User: The target is a DUF1878 domain-containing protein from Peptostreptococcaceae.

Target sequence: MCGIDIDIMRKFDFIEFRQDLLFRNTGLDRVLFEYEITRKQYEDLKDLMNNYEVLISKNEEVNHNQFEQDIYNIVIQQSGNTYFVESLVLEFYKQEMYKEVFTSLYAHMDKRKFRSSNFNK

Starting minibinder: SDEAEERRQRAIDIVSYFLDELRDEIIANPGGKLTDESKQRIISRLTSELINNGVDQRIIDFQVKDILAL

Structure prediction before any mutation:
Amino acid sequence: MCGIDIDIMRKFDFIEFRQDLLFRNTGLDRVLFEYEITRKQYEDLKDLMNNYEVLISKNEEVNHNQFEQDIYNIVIQQSGNTYFVESLVLEFYKQEMYKEVFTSLYAHMDKRKFRSSNFNK
Amino acid sequence: SDEAEERRQRAIDIVSYFLDELRDEIIANPGGKLTDESKQRIISRLTSELINNGVDQRIIDFQVKDILAL
């Protein structure tokens, strides 16, 4: 009897990841859900953010356009979507994650543009 | 709150249980396929358990939609 197909295994992992996002429902989780990010893509995004934080901590020059291209290479279904990248980096920042990336590359953004609506108030 | 966290964990456990049943059905069937009847039966039981545990219907609908795409 053949084992379960790798593609089916990926589909189950995707569904399990999405259930975690739906039930946790933080601002970051909603971005990951809305843009259909897989668990693998999310892990790769965290690795990328960590790598940029290391570069920044060493006072190495980081480039905004290259950063966004690196994001698009991980999440190819959102290639060119600057709003996705801005939303992602802001939600990481709100979670106290990878803060140096936001302050180095995105601090110029108007905070009012990224203020979330409070649907319950 | 601790109660909200417990309800969330129960909902996750319920979904995981029924995803395991789906996985077991796929492994047991020749060709690795679910029948429509098996899929609908599991969705019906999953939905009932989530409702009984106070899960929002919109969240249930998203979970069912993902399973139907399997």

Model: Every effect described here is a computed estimate from predicted structures, and none has been confirmed by experiment.

User: What does Leu22Asn do in the binder's first helix?

Model: It ranks far lower than the starting design. The binder's Leu22 rests against the target's Phe12, and with asparagine there is no reliable prediction of how the proteins meet. A small polar amide is probably a poor partner for that aromatic ring.

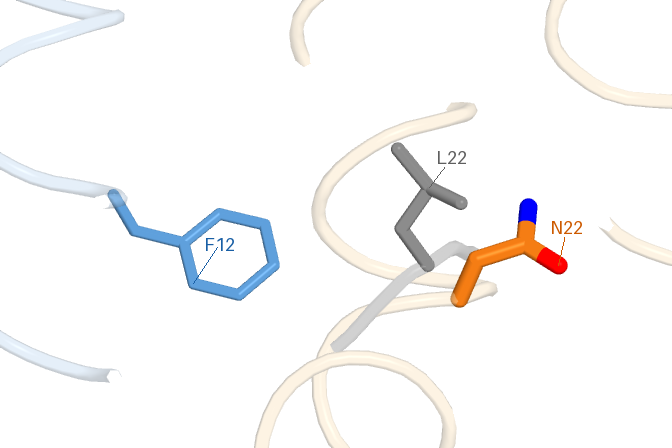
Leu22Asn overlaid on the parent's pose near Phe12, with the old side chain gray, the new one orange and target residues blue. Only one of the repeated predictions is pictured each time, with dashes for its possible hydrogen bonds; only those that persist from model to model count as bonds in the text.

User: How about Ser16Tyr, Gln63Phe and Asp66Leu together?

Model: They are predicted to impair binding severely. In the parent sequence, Ser16 has no consistent partner, Gln63 lies against the target's Gln19, and Asp66 touches the target's Ile15 while forming a salt bridge with its Arg18. The candidate's placement is uncertain. Leucine cannot keep that charge pair, though any of the three mutations could contribute.

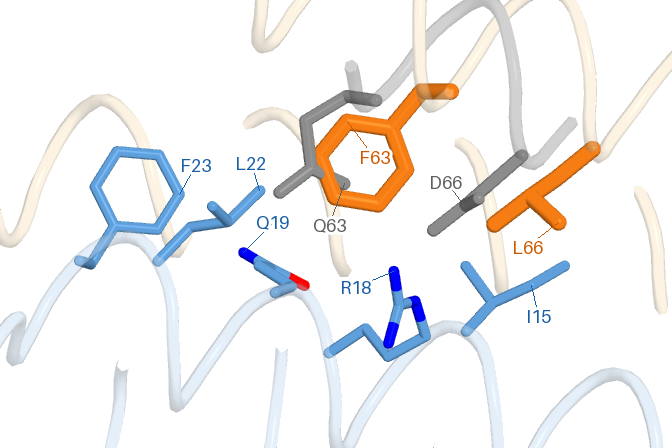
Gln63Phe and Asp66Leu with the target's Ile15, Arg18, Gln19, Leu22 and Phe23.

User: And Asp66Tyr alone, in the third helix?

Model: This candidate ranks far lower too, with no dependable binding arrangement. Tyrosine puts a bulky neutral ring where a short acid pairs with the target's Arg18, so lost charge, crowding or both may be responsible.

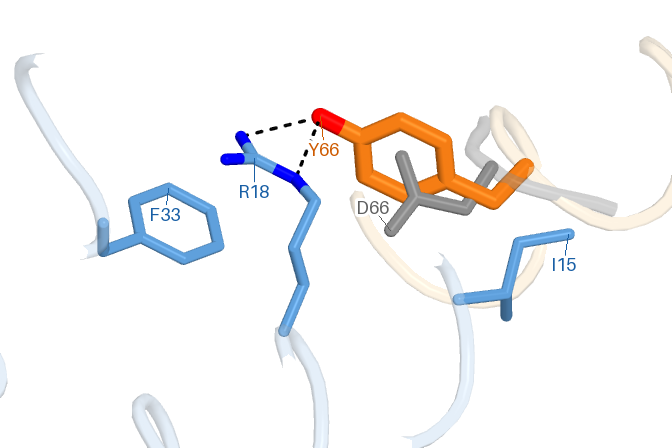
Asp66Tyr beside the target's Ile15, Arg18 and Phe33.

User: What happens with Arg23Ala, Ile26Met and Gln63Ala?

Model: The combination is expected to hurt badly. The binder's Arg23 forms a salt bridge with the target's Glu16, and Ile26 sits against the target's Ile4, Ile8 and Phe12. The alanines remove that positive charge and the amide next to the target's Gln19, while methionine is more flexible than isoleucine. No trustworthy complex emerges, and the individual effects cannot be separated.

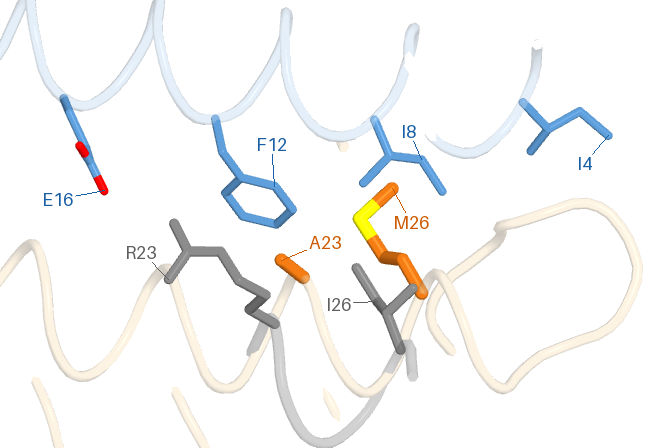
Ile26Met and Arg23Ala with the target's Ile4, Ile8, Phe12 and Glu16.

User: How do Arg8Met, Gln63Asn and Asp66Asn fare?

Model: They rank far below the parent sequence, and the docking is uncertain. Methionine replaces an arginine lying on the target's Phe23, and Asn63 has less reach toward the target's Gln19. Asn66 keeps roughly the shape of aspartate without its charge, which again suggests the Arg18 salt bridge matters, although the other mutations cloud that inference.

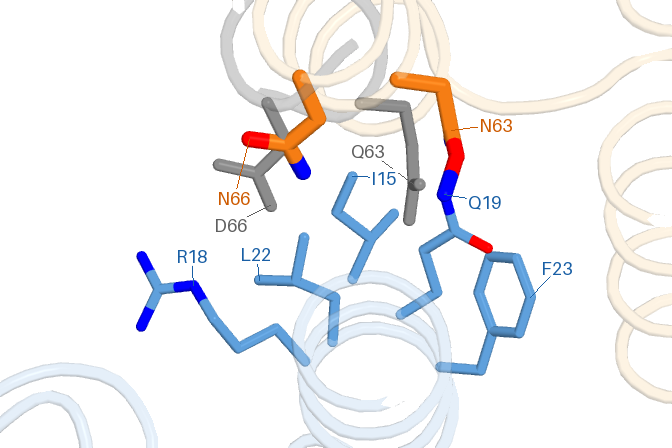
Gln63Asn and Asp66Asn near the target's Ile15, Arg18, Gln19, Leu22 and Phe23.

User: What about Phe62Tyr in the third helix?

Model: The ranking is essentially unchanged. Both rings pack against the target's Leu22 and Phe33, so the added hydroxyl seems to be tolerated without offering anything. The parent sequence keeps phenylalanine.

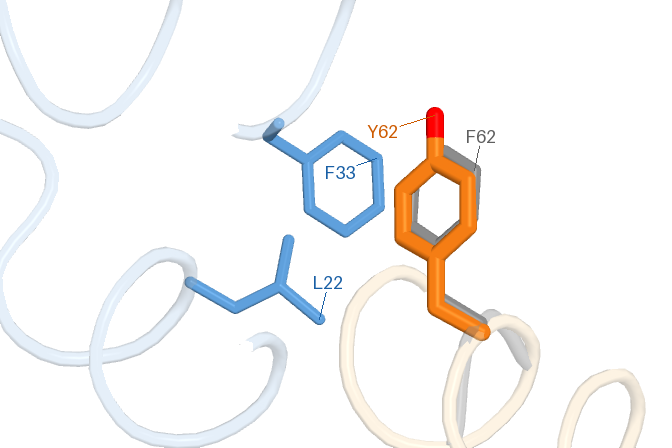
Phe62Tyr next to the target's Leu22 and Phe33.

User: What comes of Ala11Lys, Val15Arg and Leu19Ile, all in the first helix?

Model: Together they are predicted to impair binding. Originally, Ala11 touches the target's Phe23, Val15 its Gln19, and Leu19 its Phe12, Ile15 and Glu16. The new contacts cannot be read with confidence. Two long, charged side chains may fit poorly where compact ones sat, and isoleucine's different branching could also interfere.

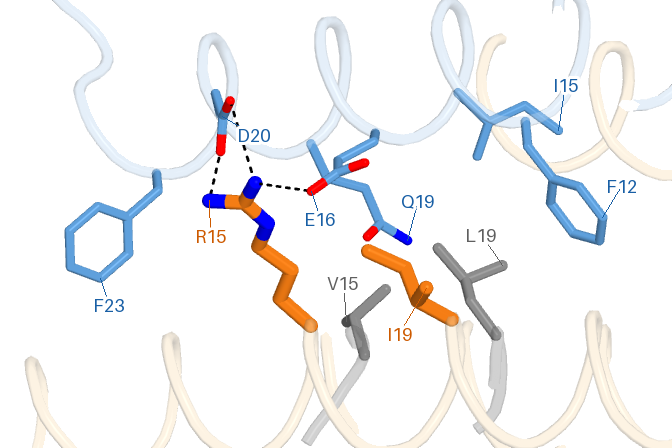
Leu19Ile and Val15Arg with the target's Phe12, Ile15, Glu16, Gln19, Asp20 and Phe23.

User: And Arg8Phe, early in that helix?

Model: It ranks about level with the parent sequence and is not kept. Arginine lies against the target's Phe23, whereas phenylalanine only grazes the target's Leu22 and Asn25. That particular Phe23 contact therefore looks dispensable in this arrangement.

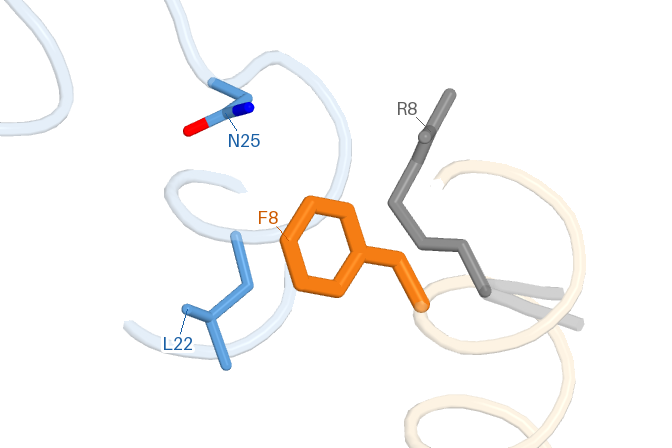
Arg8Phe near the target's Leu22 and Asn25, with the old binder overlaid on the new pose.

User: What does Asp36Pro do in the second helix?

Model: It is expected to make little difference. Neither residue contacts the target consistently, which probably explains the neutral result. Asp36 stays.

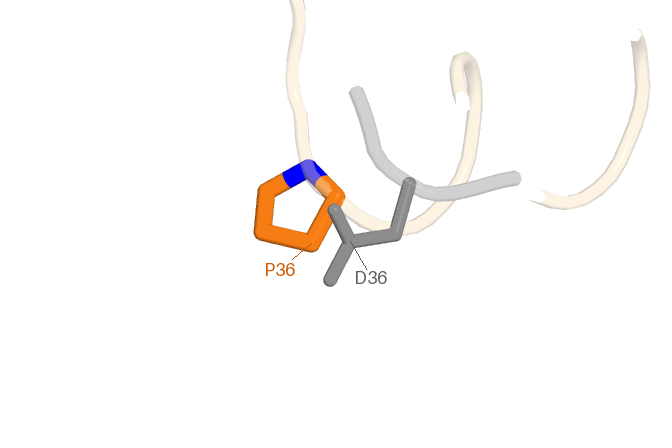
Asp36Pro, with no target residue close enough to be drawn.

User: How does Asp66Ser compare?

Model: It ranks lower, and the binder's position becomes uncertain. Serine is too small for crowding to be a likely cause, but it cannot form a salt bridge with the target's Arg18 and offers less surface to its Ile15. Lost negative charge is the common thread among the replacements at binder position 66.

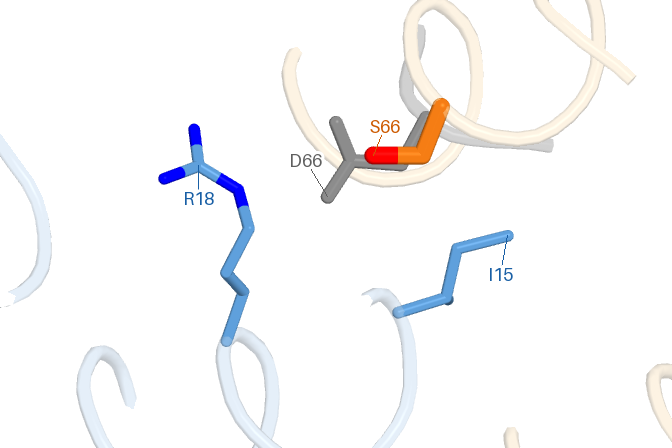
Asp66Ser beside the target's Ile15 and Arg18.

User: What about Ser16Leu, Gly32Trp and Gln63His?

Model: This candidate is predicted to improve binding and becomes the parent sequence. Leu16 packs against the target's Gln19, where serine had no regular contact. His63 only brushes the target's Gln19 and Leu22. In a binder loop, Trp32 finds no lasting partner, while glycine had grazed the target's Ile8.

The binder also shifts. Its Arg8 and Ala11 leave the target's Phe23, Arg8 gains a hydrogen bond to the backbone of the target's Leu22 and contact with Asn25, and the binder's Ile12 reaches that same leucine. The added packing and new placement may both help, but no single mutation can take the credit.

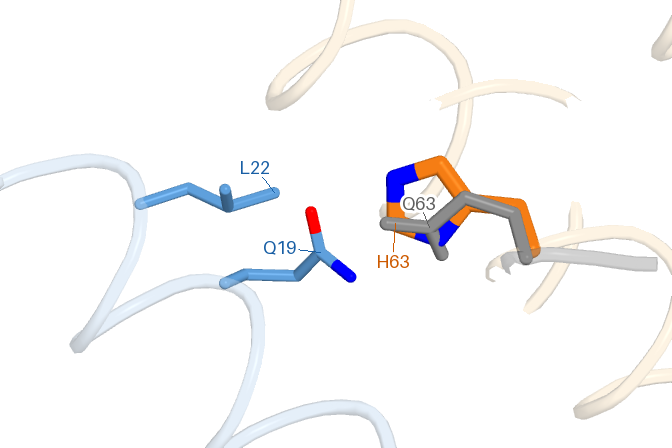
Gln63His near the target's Gln19 and Leu22, with the old binder overlaid on the new pose.

User: From there, what do Leu16Phe, Leu19Ile and Ile26Leu do?

Model: They rank far lower, despite all being hydrophobic swaps. Phe16 still meets the target's Gln19, and Ile19 still meets its Phe12 and Ile15. Leu26 keeps the target's Phe12 but loses Ile4, and the binder's Asp66 loses packing against the target's Arg18. These modest changes do not fully explain so large a drop, though exact side-chain shape may matter.

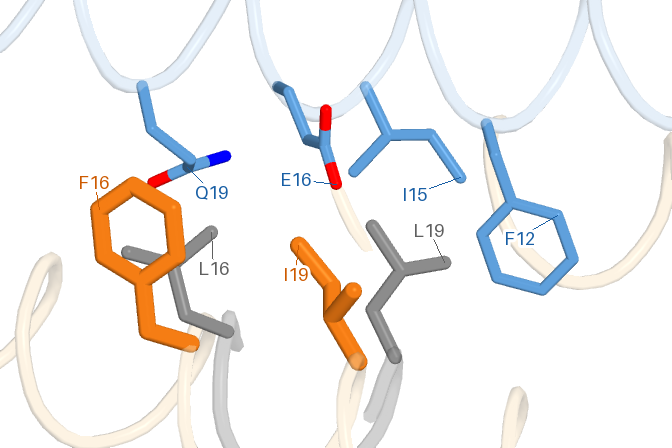
Leu19Ile and Leu16Phe with the target's Phe12, Ile15, Glu16 and Gln19.

User: And Leu70Lys, at the binder's C-terminus?

Model: That mutation is expected to hurt greatly. Leu70 nestles among the target's Ile8, Lys11, Phe12 and Ile15, and the lysine candidate has no credible docked arrangement. A positive charge probably suits neither the hydrophobic patch nor the target's neighboring lysine.

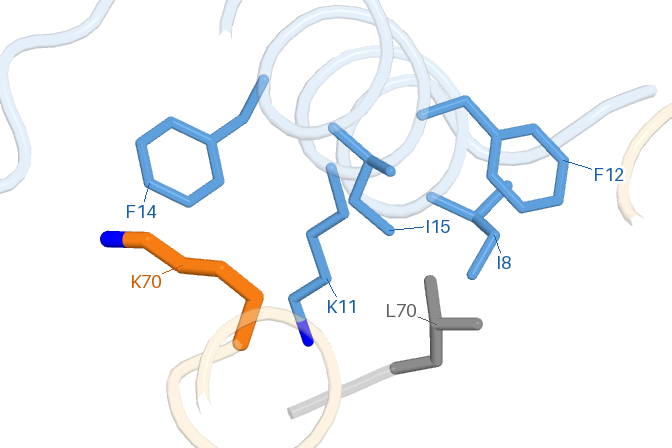
Leu70Lys overlaid on the parent's pose among the target's Ile8, Lys11, Phe12, Phe14 and Ile15.

User: What is the effect of Val15Asp?

Model: Predicted binding is strongly impaired. The binder's Val15 packs against the target's Gln19, and with aspartate the complex cannot be placed reliably. Burying a charge here is probably costly, which would also fit the earlier candidate containing Val15Arg.

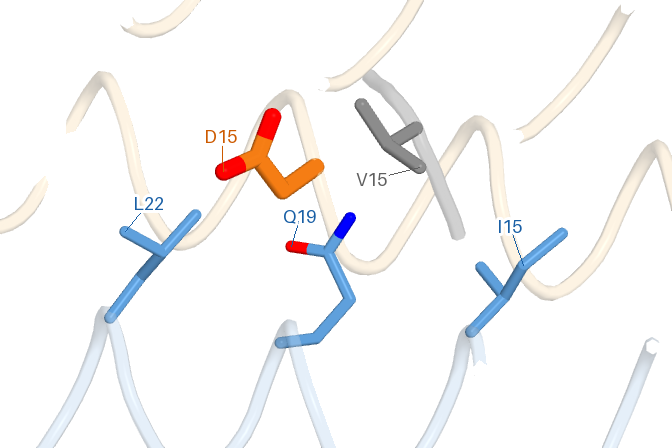
Val15Asp near the target's Ile15, Gln19 and Leu22.

User: How about Ile12Arg, also in the first helix?

Model: It ranks higher and is carried forward. Isoleucine touches the target's Leu22 and Phe23. Arginine gives up Leu22 but keeps Phe23 and adds a salt bridge with the target's Asp20. The likely advantage is that its long stem can cover the ring while its charged tip reaches the acid.

Elsewhere, the binder's Arg8 returns to Phe23 and loses its hydrogen bond to the target's Leu22 backbone. The binder's Ile59 gains the target's Asn120, and Asp66 trades packing on the target's Arg18 for Phe14.

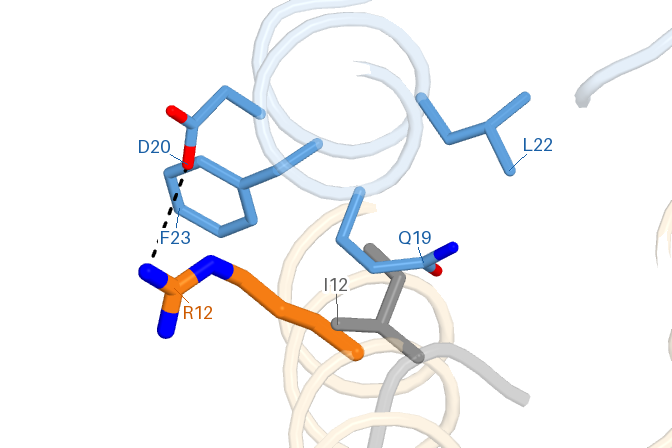
Ile12Arg with the target's Gln19, Asp20, Leu22 and Phe23.

User: What does His63Ile do in the third helix?

Model: It is expected to hurt, so histidine stays. Isoleucine packs against the target's Leu22, which histidine only skims, but the binder moves. Its Ala11 and Val15 gain the target's Phe23, while Arg8 and Gln9 lose it, and Arg8 also leaves the target's Asn25. The binder's Asp20 ends up near the target's Glu16, another negative charge. That repulsion and the lost contacts plausibly outweigh the new packing.

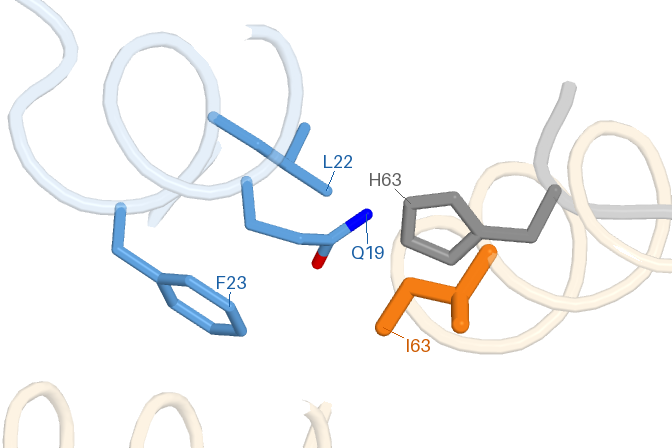
His63Ile beside the target's Gln19, Leu22 and Phe23.

User: Which design is best overall?

Model: The one carrying Ile12Arg, Ser16Leu, Gly32Trp and Gln63His. It ranks far higher than the start, and its interface is predicted with confidence.

Final sequence: SDEAEERRQRARDIVLYFLDELRDEIIANPGWKLTDESKQRIISRLTSELINNGVDQRIIDFHVKDILAL

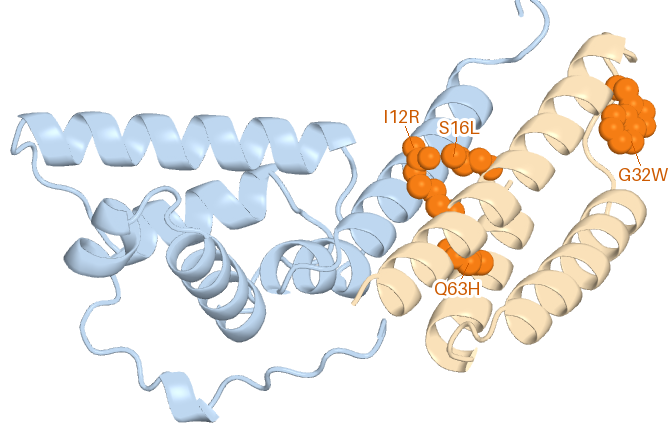
The whole final complex, with the target pale blue, the binder pale orange and side chains that differ from the start as orange spheres.

User: What does this target want from a binder?

Model: The predictions favor hydrophobic cover for the target's Phe12, supplied by the binder's Leu19, Leu22, Ile26 and Leu70. Single mutations support this at binder positions 22 and 70. They also favor a compact, nonpolar Val15 against the target's Gln19, and accept either phenylalanine or tyrosine at binder position 62, against the target's Phe33. The binder's Leu16, which lies on the target's Glu16 in the final model, belongs to a favorable combination with Trp32 and His63, but their separate contributions are unknown.

Around this packing, the predictions favor complementary charges, most clearly the binder's Asp66 with the target's Arg18 and the binder's Arg12 with the target's Asp20. The final model also pairs the binder's Arg23 and Lys65 with the target's Glu16 and Glu36, respectively, though neither is tested alone.

They argue against polar or charged replacements at binder positions 15, 22 and 70, and against removing the acid at 66. Even hydrophobic swaps call for caution, since they can disturb the fit or shift the binder until like charges meet.